The target is a DUF4376 domain-containing protein from the Terrabacteria group.

Target sequence: MNNTRIDYLYRDADNYKRDNTCVVAGAITEEQKEAILDSLDDGEYFIPKLVGMPEKKFDTYDPQADHPFFELGPASFNHTDDDPTLELTVAELVERFRAHKEKWFAIDYDNALSMVRVLVDNLVNDEGGHSQDAIKRLFELGFEASDLLCLDFQKSDIEYVQSQMAEEK

Starting minibinder sequence: SLYGRQPMSEEEKRRLVAYLGLIIAALLGDRPELAEEFIAALEEAAERSETFDDFEARNRDLAAEFGERARQ

Modelled complex:
Amino acid sequence: MNNTRIDYLYRDADNYKRDNTCVVAGAITEEQKEAILDSLDDGEYFIPKLVGMPEKKFDTYDPQADHPFFELGPASFNHTDDDPTLELTVAELVERFRAHKEKWFAIDYDNALSMVRVLVDNLVNDEGGHSQDAIKRLFELGFEASDLLCLDFQKSDIEYVQSQMAEEK
Amino acid sequence: SLYGRQPMSEEEKRRLVAYLGLIIAALLGDRPELAEEFIAALEEAAERSETFDDFEARNRDLAAEFGERARQ
Repeated sequence: MNNTRIDYLYRDADNYKRDNTCVVAGAITEEQKEAILDSLDDGEYFIPKLVGMPEKKFDTYDPQADHPFFELGPASFNHTDDDPTLELTVAELVERFRAHKEKWFAIDYDNALSMVRVLVDNLVNDEGGHSQDAIKRLFELGFEASDLLCLDFQKSDIEYVQSQMAEEK
Repeated sequence: SLYGRQPMSEEEKRRLVAYLGLIIAALLGDRPELAEEFIAALEEAAERSETFDDFEARNRDLAAEFGERARQ
């Protein structure tokens, strides 16, 4: 009947702040709220794009001040009659948070990306077959297409594997 | 980002190793014993690293070594 508004914060390295909000379908329960809070990095931090939530940072990328983490806490959850702004339900959101417990880090850290890209370049042939097998395994592990783009897989290979996996269902 | 020269906390090391390990296991899915060896080397590299730059340099060397071995 009621929906849930979630308010969360981006704070850059210089302590400038941007307020974020979204509305998800369904009234969050105390158990579901506790599950989300239990999944947070250091009890407070998460990466919204990994769970399907929007990200309002500052208008320009600043690699010296930018980081991927947003802040969420017990006061972030409020029931509302506002229409959902996401296509996710509360239950689906909870499962995404659970899946990221102890896995909150941004692939787009320059050092992390270079580590993985060298491995990908050395192990994945330029001919589509090996790359597609790796992409499929990564999807089966719960990686998303945006993660794979950050890992420098080809968009055409990612899309092909997605279409094949959808066809197999 | 500024993270390259910053010290790595033990929690950051653990999380990055876990994430890289999932990727290694997927990329070397046909060679699980090689993947296991690579992940163990990555854990040791993380233990010895003080900064993200240090860890990245060690991992670049490991990725080249294990990439070559994976082609055999």

Every structure and ranking here comes from computation, with nothing measured experimentally.

Step 1. What does A63→L do in the binder's third helix?

Prediction: It ranks lower than the starting design. Leucine adds nonpolar bulk, but neither version has a reliably modelled position on the target, so contacts cannot explain the drop. The start remains the working design.

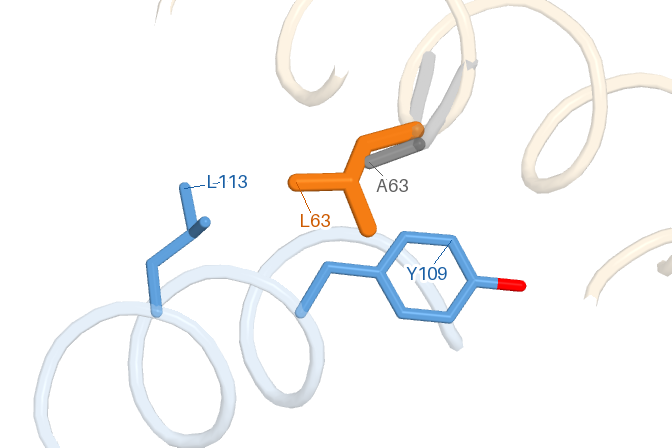
A63→L near target Y109 and L113, with the old side chain gray, the new one orange and target residues blue. Throughout, dashed lines are the polar contacts of just the one model drawn; the text goes by what most predictions agree on, which may be fewer bonds.

Step 2. How does F52→Q, also in the third helix, fare?

Prediction: The variant comes out behind. An aromatic ring gives way to a polar amide, and the binder's placement is still too uncertain to interpret. F52 stays.

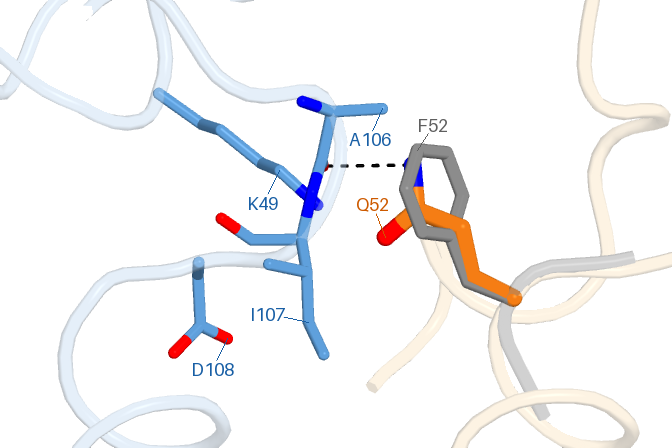
F52→Q with target K49, A106, I107 and D108.

Step 3. What follows from L27→M in the first helix?

Prediction: This ranks lower too. Methionine is nonpolar like leucine, though more flexible. With no dependable interface before or after, the cause is unclear, and L27 is kept.

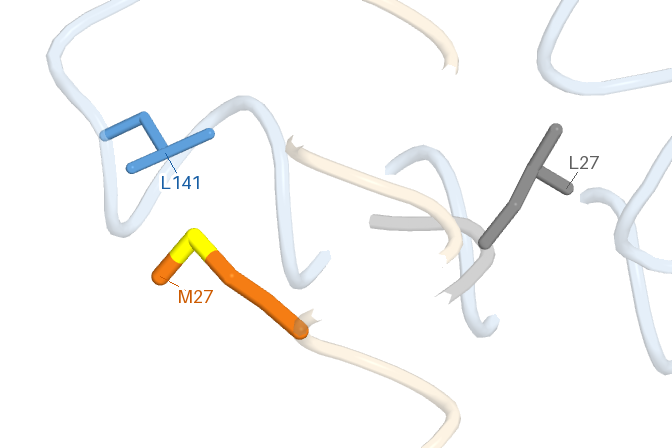
L27→M beside target L141.

Step 4. What happens with N59→H in the third helix?

Prediction: The design comes out far ahead. The binder now has a credible placement, in which H59 hydrogen-bonds to the backbone of target M115 and rests against the M115, V118 and L119 side chains. Histidine combines polar nitrogens with a flat ring, so it plausibly serves both the backbone and its greasy surroundings better than the smaller asparagine. H59 enters the working design.

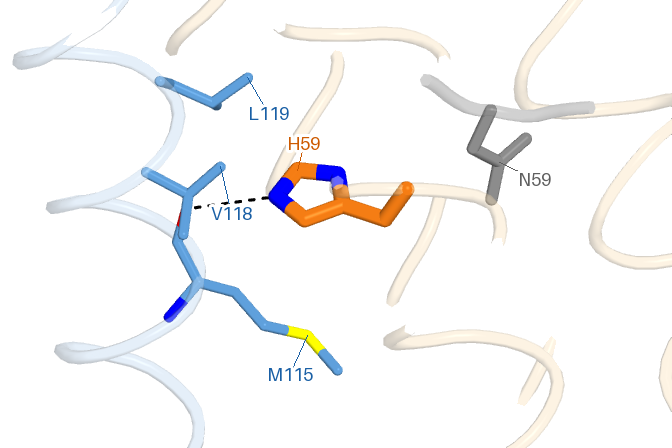
N59→H with target M115, V118 and L119.

Step 5. How does G29→P, in the loop after the first helix, compare?

Prediction: It ranks higher. Glycine only grazed target R137, whereas proline lies against both R137 and P63. The binder repositions, giving up a hydrogen bond from its A26 backbone to R137. Added contact surface and a stiffer loop may outweigh that loss. The working design now carries H59 and P29.

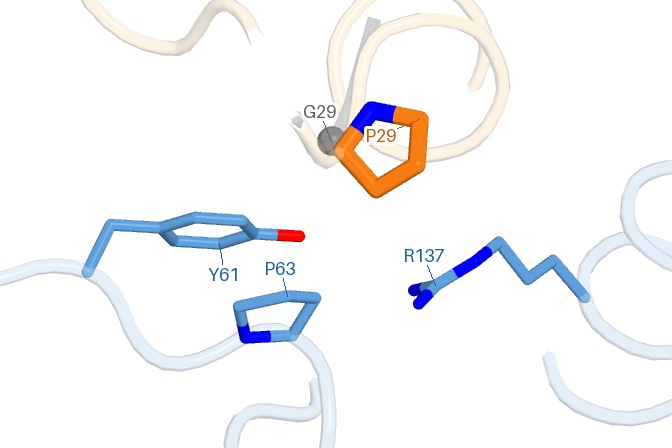
G29→P with target Y61, P63 and R137.

Step 6. What is the effect of R15→F in the first helix?

Prediction: The ranking is essentially unchanged. Arginine hydrogen-bonded to and lay against target H100, and formed a salt bridge with D108. Phenylalanine instead meets target I107 as the binder moves. Trading polar interactions for a nonpolar one appears to break even, and R15 stays.

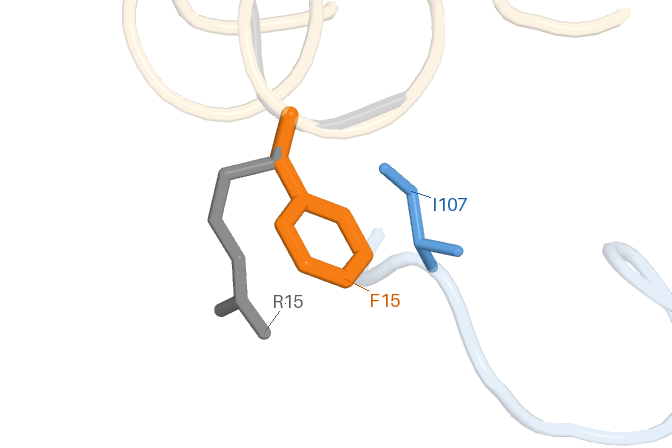
R15→F beside target I107.

Step 7. How does E11→D + R14→W + L16→A, all in the first helix, fare?

Prediction: The combination comes out behind. Neither acid at binder position 11 engages the target consistently. R14 sat against the similarly charged target R96, while W14 lies on K49. L16 rested on target M115, but the small alanine just brushes I107. Binder R60 gains target V118, and binder Y3 loses N111. Lost bulk at position 16 is a plausible cost, though it is not tested alone. None of these mutations is kept.

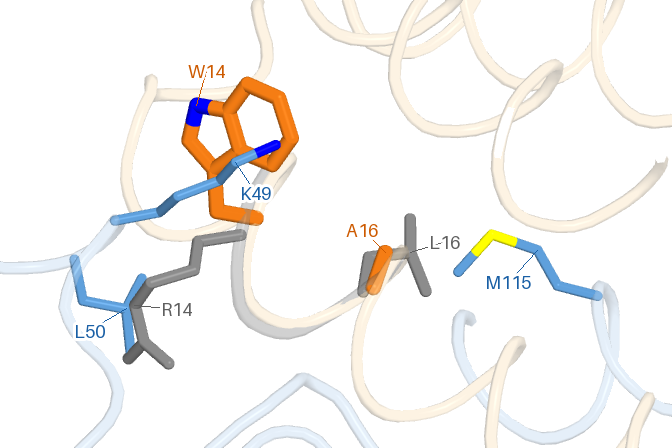
R14→W and L16→A with target K49, L50 and M115.

Step 8. What about R14→W + P29→N + H59→V, spanning the first helix, its following loop and the third helix?

Prediction: It ranks far lower. The binder can no longer be placed with confidence. Valine has no side-chain group to replace H59's hydrogen bond to target M115, and asparagine lacks the ring that P29 set against target P63 and R137. W14 was compatible with a defined interface in step 7, which casts suspicion on the other mutations without separating them. The working design stands.

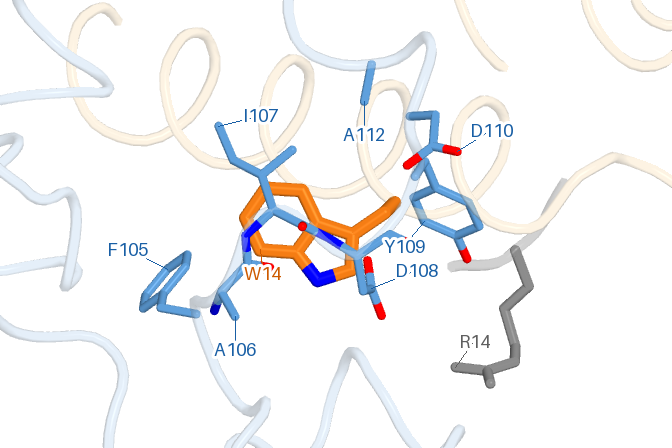
R14→W, overlaid on the earlier pose, with target F105, A106, I107, D108, Y109, D110 and A112.

Step 9. What does E10→P do near the start of the first helix?

Prediction: The two designs are about level. Neither residue makes lasting contact with the target, and a helix's first turn often accommodates proline, which may explain the indifference. E10 is retained.

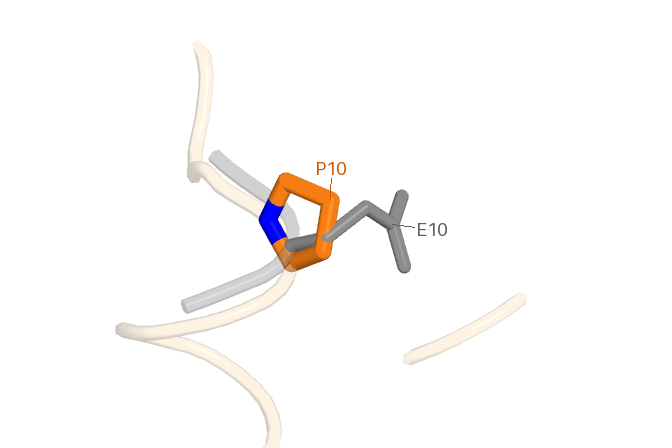
E10→P, with no target residue near enough to draw.

Step 10. How does R15→F + Y19→F in the first helix, plus A70→L in the third, compare?

Prediction: The ranking hardly moves. F15 exchanges arginine's polar contacts for target F105 and I107. Y19 lay on target F105, I107 and A112, while F19 reaches V116 and F143. L70 settles against target L123, which alanine only skimmed.

In the altered arrangement, binder Y3, L16 and R60 gain target A106, I107 and V118 respectively, but binder E56 loses its hydrogen bond to S114. The extra nonpolar contact brings no net benefit, and the set is dropped.

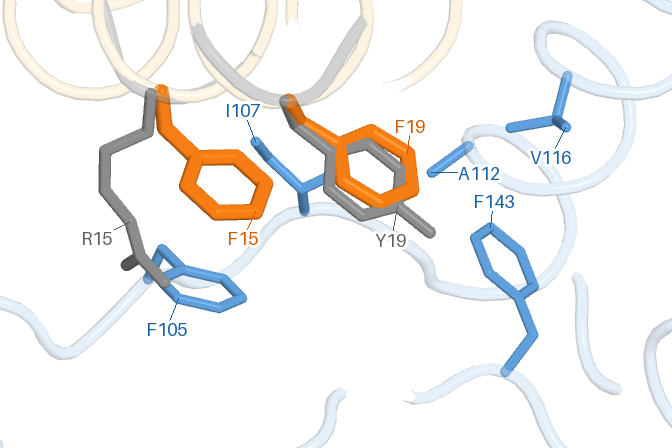
Y19→F and R15→F with target F105, I107, A112, V116 and F143.

Step 11. What does Y19→F do alone?

Prediction: It roughly ties with the working design. Without the hydroxyl, the ring keeps target A112 and swaps F105 and I107 for V116 and F143. The binder adjusts so that its L16 and F52 reach target I107 and its I23 reaches L138, while the bond from binder E56 to S114 again disappears. Either aromatic ring seems to suit this nonpolar patch. Y19 stays.

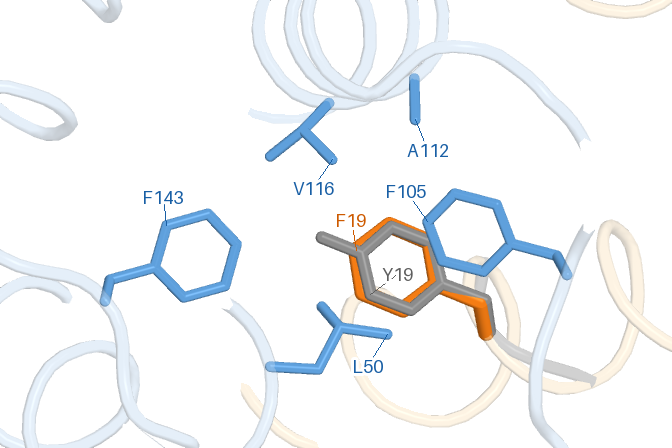
Y19→F with target L50, F105, A112, V116 and F143.

Step 12. What results from Y19→F + L27→F in the first helix, plus F66→M in the third?

Prediction: This set ranks lower. F19 again meets target V116 and F143. F27 touches the same target residues as leucine (L119, V120, L123, V124, A134 and L138), and position 66 remains at the fringe of L123. As the binder shifts, its L22 and I23 gain target L141 and L138, while its Y3 and P29 lose N111 and R137.

Since Y19→F alone is neutral, the bulkier ring at 27 may fit less well, but F66→M could also contribute. The working design is unchanged.

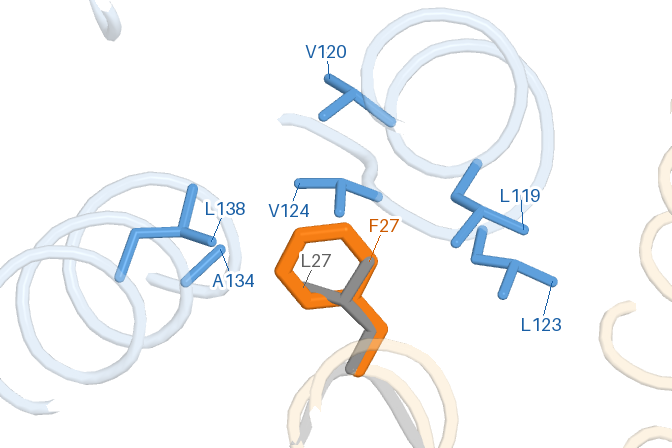
L27→F with target L119, V120, L123, V124, A134 and L138.

Step 13. How does L27→Q fare in the first helix?

Prediction: It falls far behind. Leucine occupied the hydrophobic patch around target L119, V120, L123 and L138, and with glutamine the modelled complex becomes unreliable. Burying an amide among side chains that cannot hydrogen-bond to it is probably costly. Neither methionine nor phenylalanine helped in their own steps, so shape may matter as well as polarity. L27 remains.

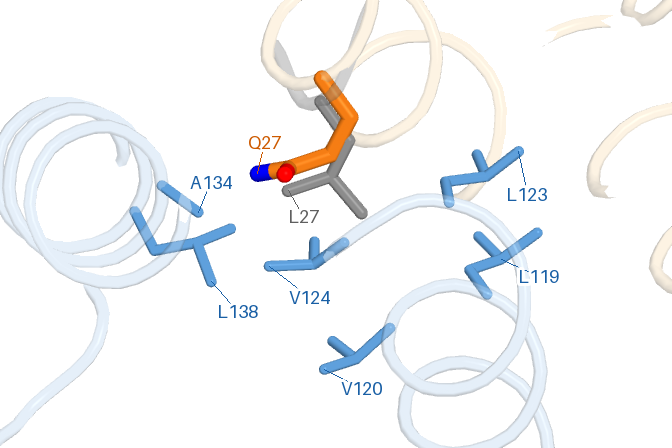
L27→Q, overlaid on the earlier pose, with target L119, V120, L123, V124, A134 and L138.

Step 14. What is the effect of L22→R in the first helix?

Prediction: There is little difference in rank. Leucine leaned on target F105, whereas arginine only skims E102 and L141. Binder R15 gains a salt bridge to target D41 and contact with F69, while binder Y3 loses N111. Tolerance of a charge suggests that position 22 lies at the interface's edge. The mutation is not adopted.

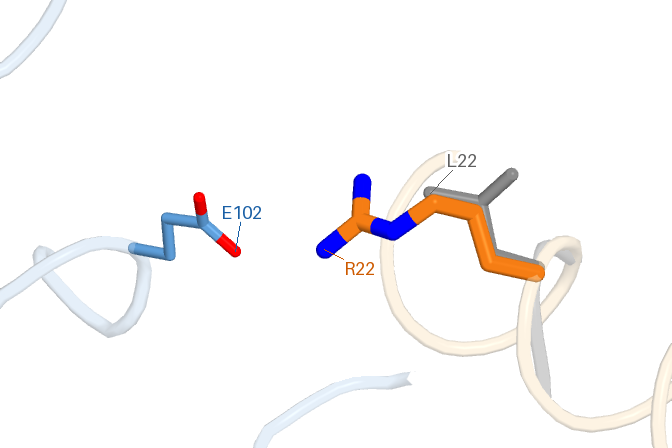
L22→R beside target E102.

Step 15. And L22→I at the same position?

Prediction: Again the result is about even. Isoleucine keeps target F105 and adds I47, K49, P68 and L141. Binder I23 also reaches F105, and the A26 backbone regains its hydrogen bond to target R137. These additions do not lift the ranking, consistent with a position that contributes little. L22 is kept.

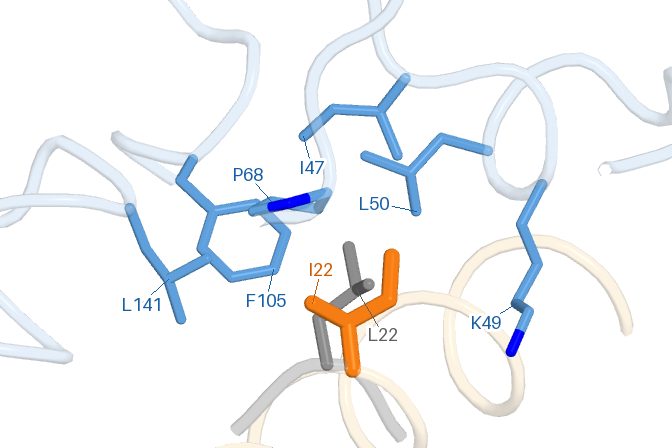
L22→I with target I47, K49, L50, P68, F105 and L141.

Step 16. What happens with I23→L, one residue along?

Prediction: The variant ranks far lower. Both isomers contact target V116, L119 and F143. The binder moves, even gaining a salt bridge from its R15 to target D41 and contact between its F38 and target L123. The contacts do not explain the fall, although isoleucine's branching closer to the backbone may fit this site better. I23 stays.

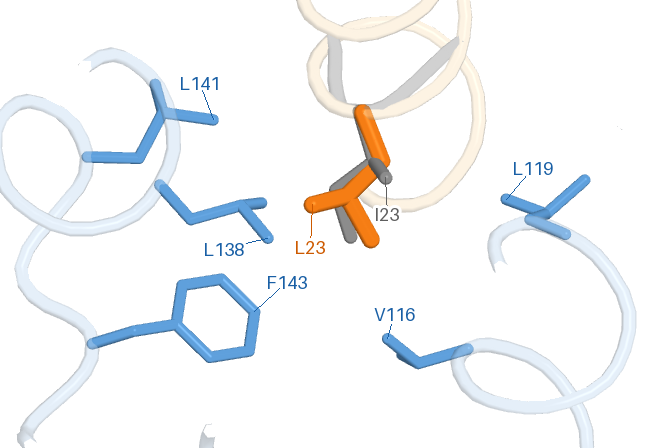
I23→L with target V116, L119, L138, L141 and F143.

Step 17. How does R14→D + A18→S in the first helix, plus F38→H in the second, compare?

Prediction: It comes out roughly level. D14 removes the positive charge beside target R96 but finds no stable partner. S18 gives up alanine's contact with target K49 and L50. H38 only grazes target L119 and L123, where phenylalanine sat against L119. After repositioning, binder R15 pairs with target D41, and binder L22 and F52 reach K103 and I107. Gains and losses may cancel, and nothing is carried forward.

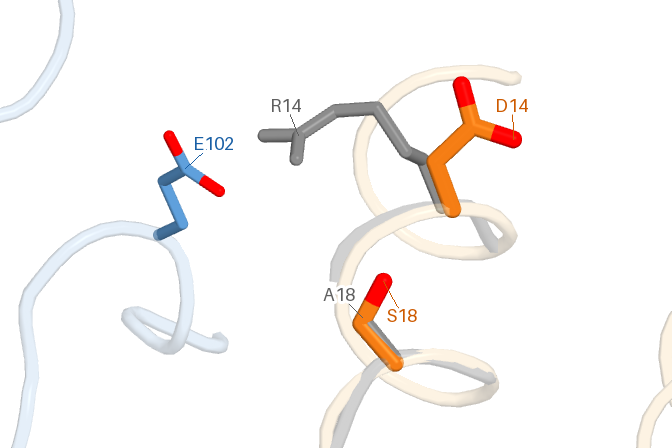
R14→D and A18→S with target E102.

Step 18. What follows from L16→Y + L22→P in the first helix, plus A70→L in the third?

Prediction: The combination comes out ahead. Y16 keeps leucine's contact with target M115 and extends over I107, N111 and A112. P22 leaves target F105 and just brushes L141, while L70 makes fuller contact with L123. Binder R60 gains target V118, although binder I23 loses L119 and binder L27 loses V124 and A134.

Tyrosine's broad ring is an appealing explanation, since alanine at 16 belonged to a losing set and L70 to a neutral one. However, no variant isolates it, and proline could reshape the helix. All three mutations join the working design.

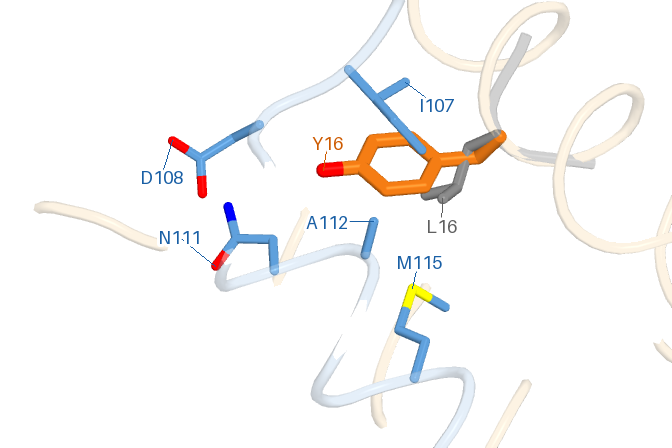
L16→Y with target I107, D108, N111, A112 and M115.

The best design overall carries L16→Y + L22→P + G29→P + N59→H + A70→L. It ranks far higher than the start and has a confidently predicted interface.

Final sequence: SLYGRQPMSEEEKRRYVAYLGPIIAALLPDRPELAEEFIAALEEAAERSETFDDFEARHRDLAAEFGERLRQ

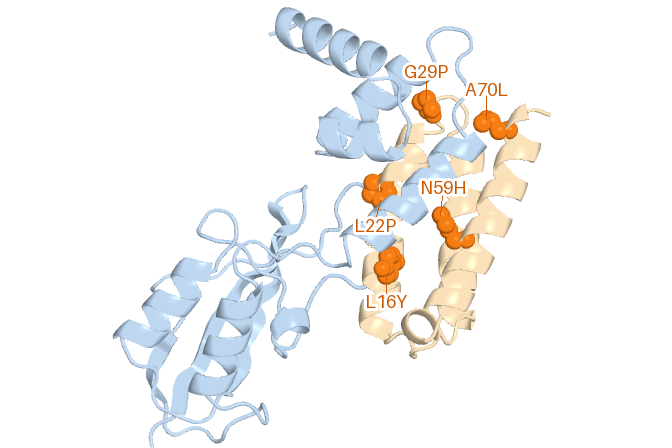
The final complex, with the target pale blue, the binder pale orange and side chains that differ from the start as orange spheres.

The predictions favor a binder that covers the largely nonpolar target surface from I107 to L123, along with nearby F143 and R137. The strongest support is for histidine at binder position 59, hydrogen-bonding to the backbone of target M115 amid hydrophobic neighbours. They also favor isoleucine at 23 against target V116 and F143, leucine at 27 against L119, V120 and L123, and proline at 29 against R137. Either tyrosine or phenylalanine serves at binder position 19. Tyrosine at 16 and leucine at 70 are supported only as part of a combination.

Binder L20, F52 and F55 add nonpolar cover over target M115, as I24 and F38 do over L119 and L28 over L123. Binder positions 10, 15 and 22 appear tolerant. The predictions argue against a polar amide at 27, leucine at 23, and replacing P29 and H59 together, and they show that additional contacts alone need not raise a design's rank.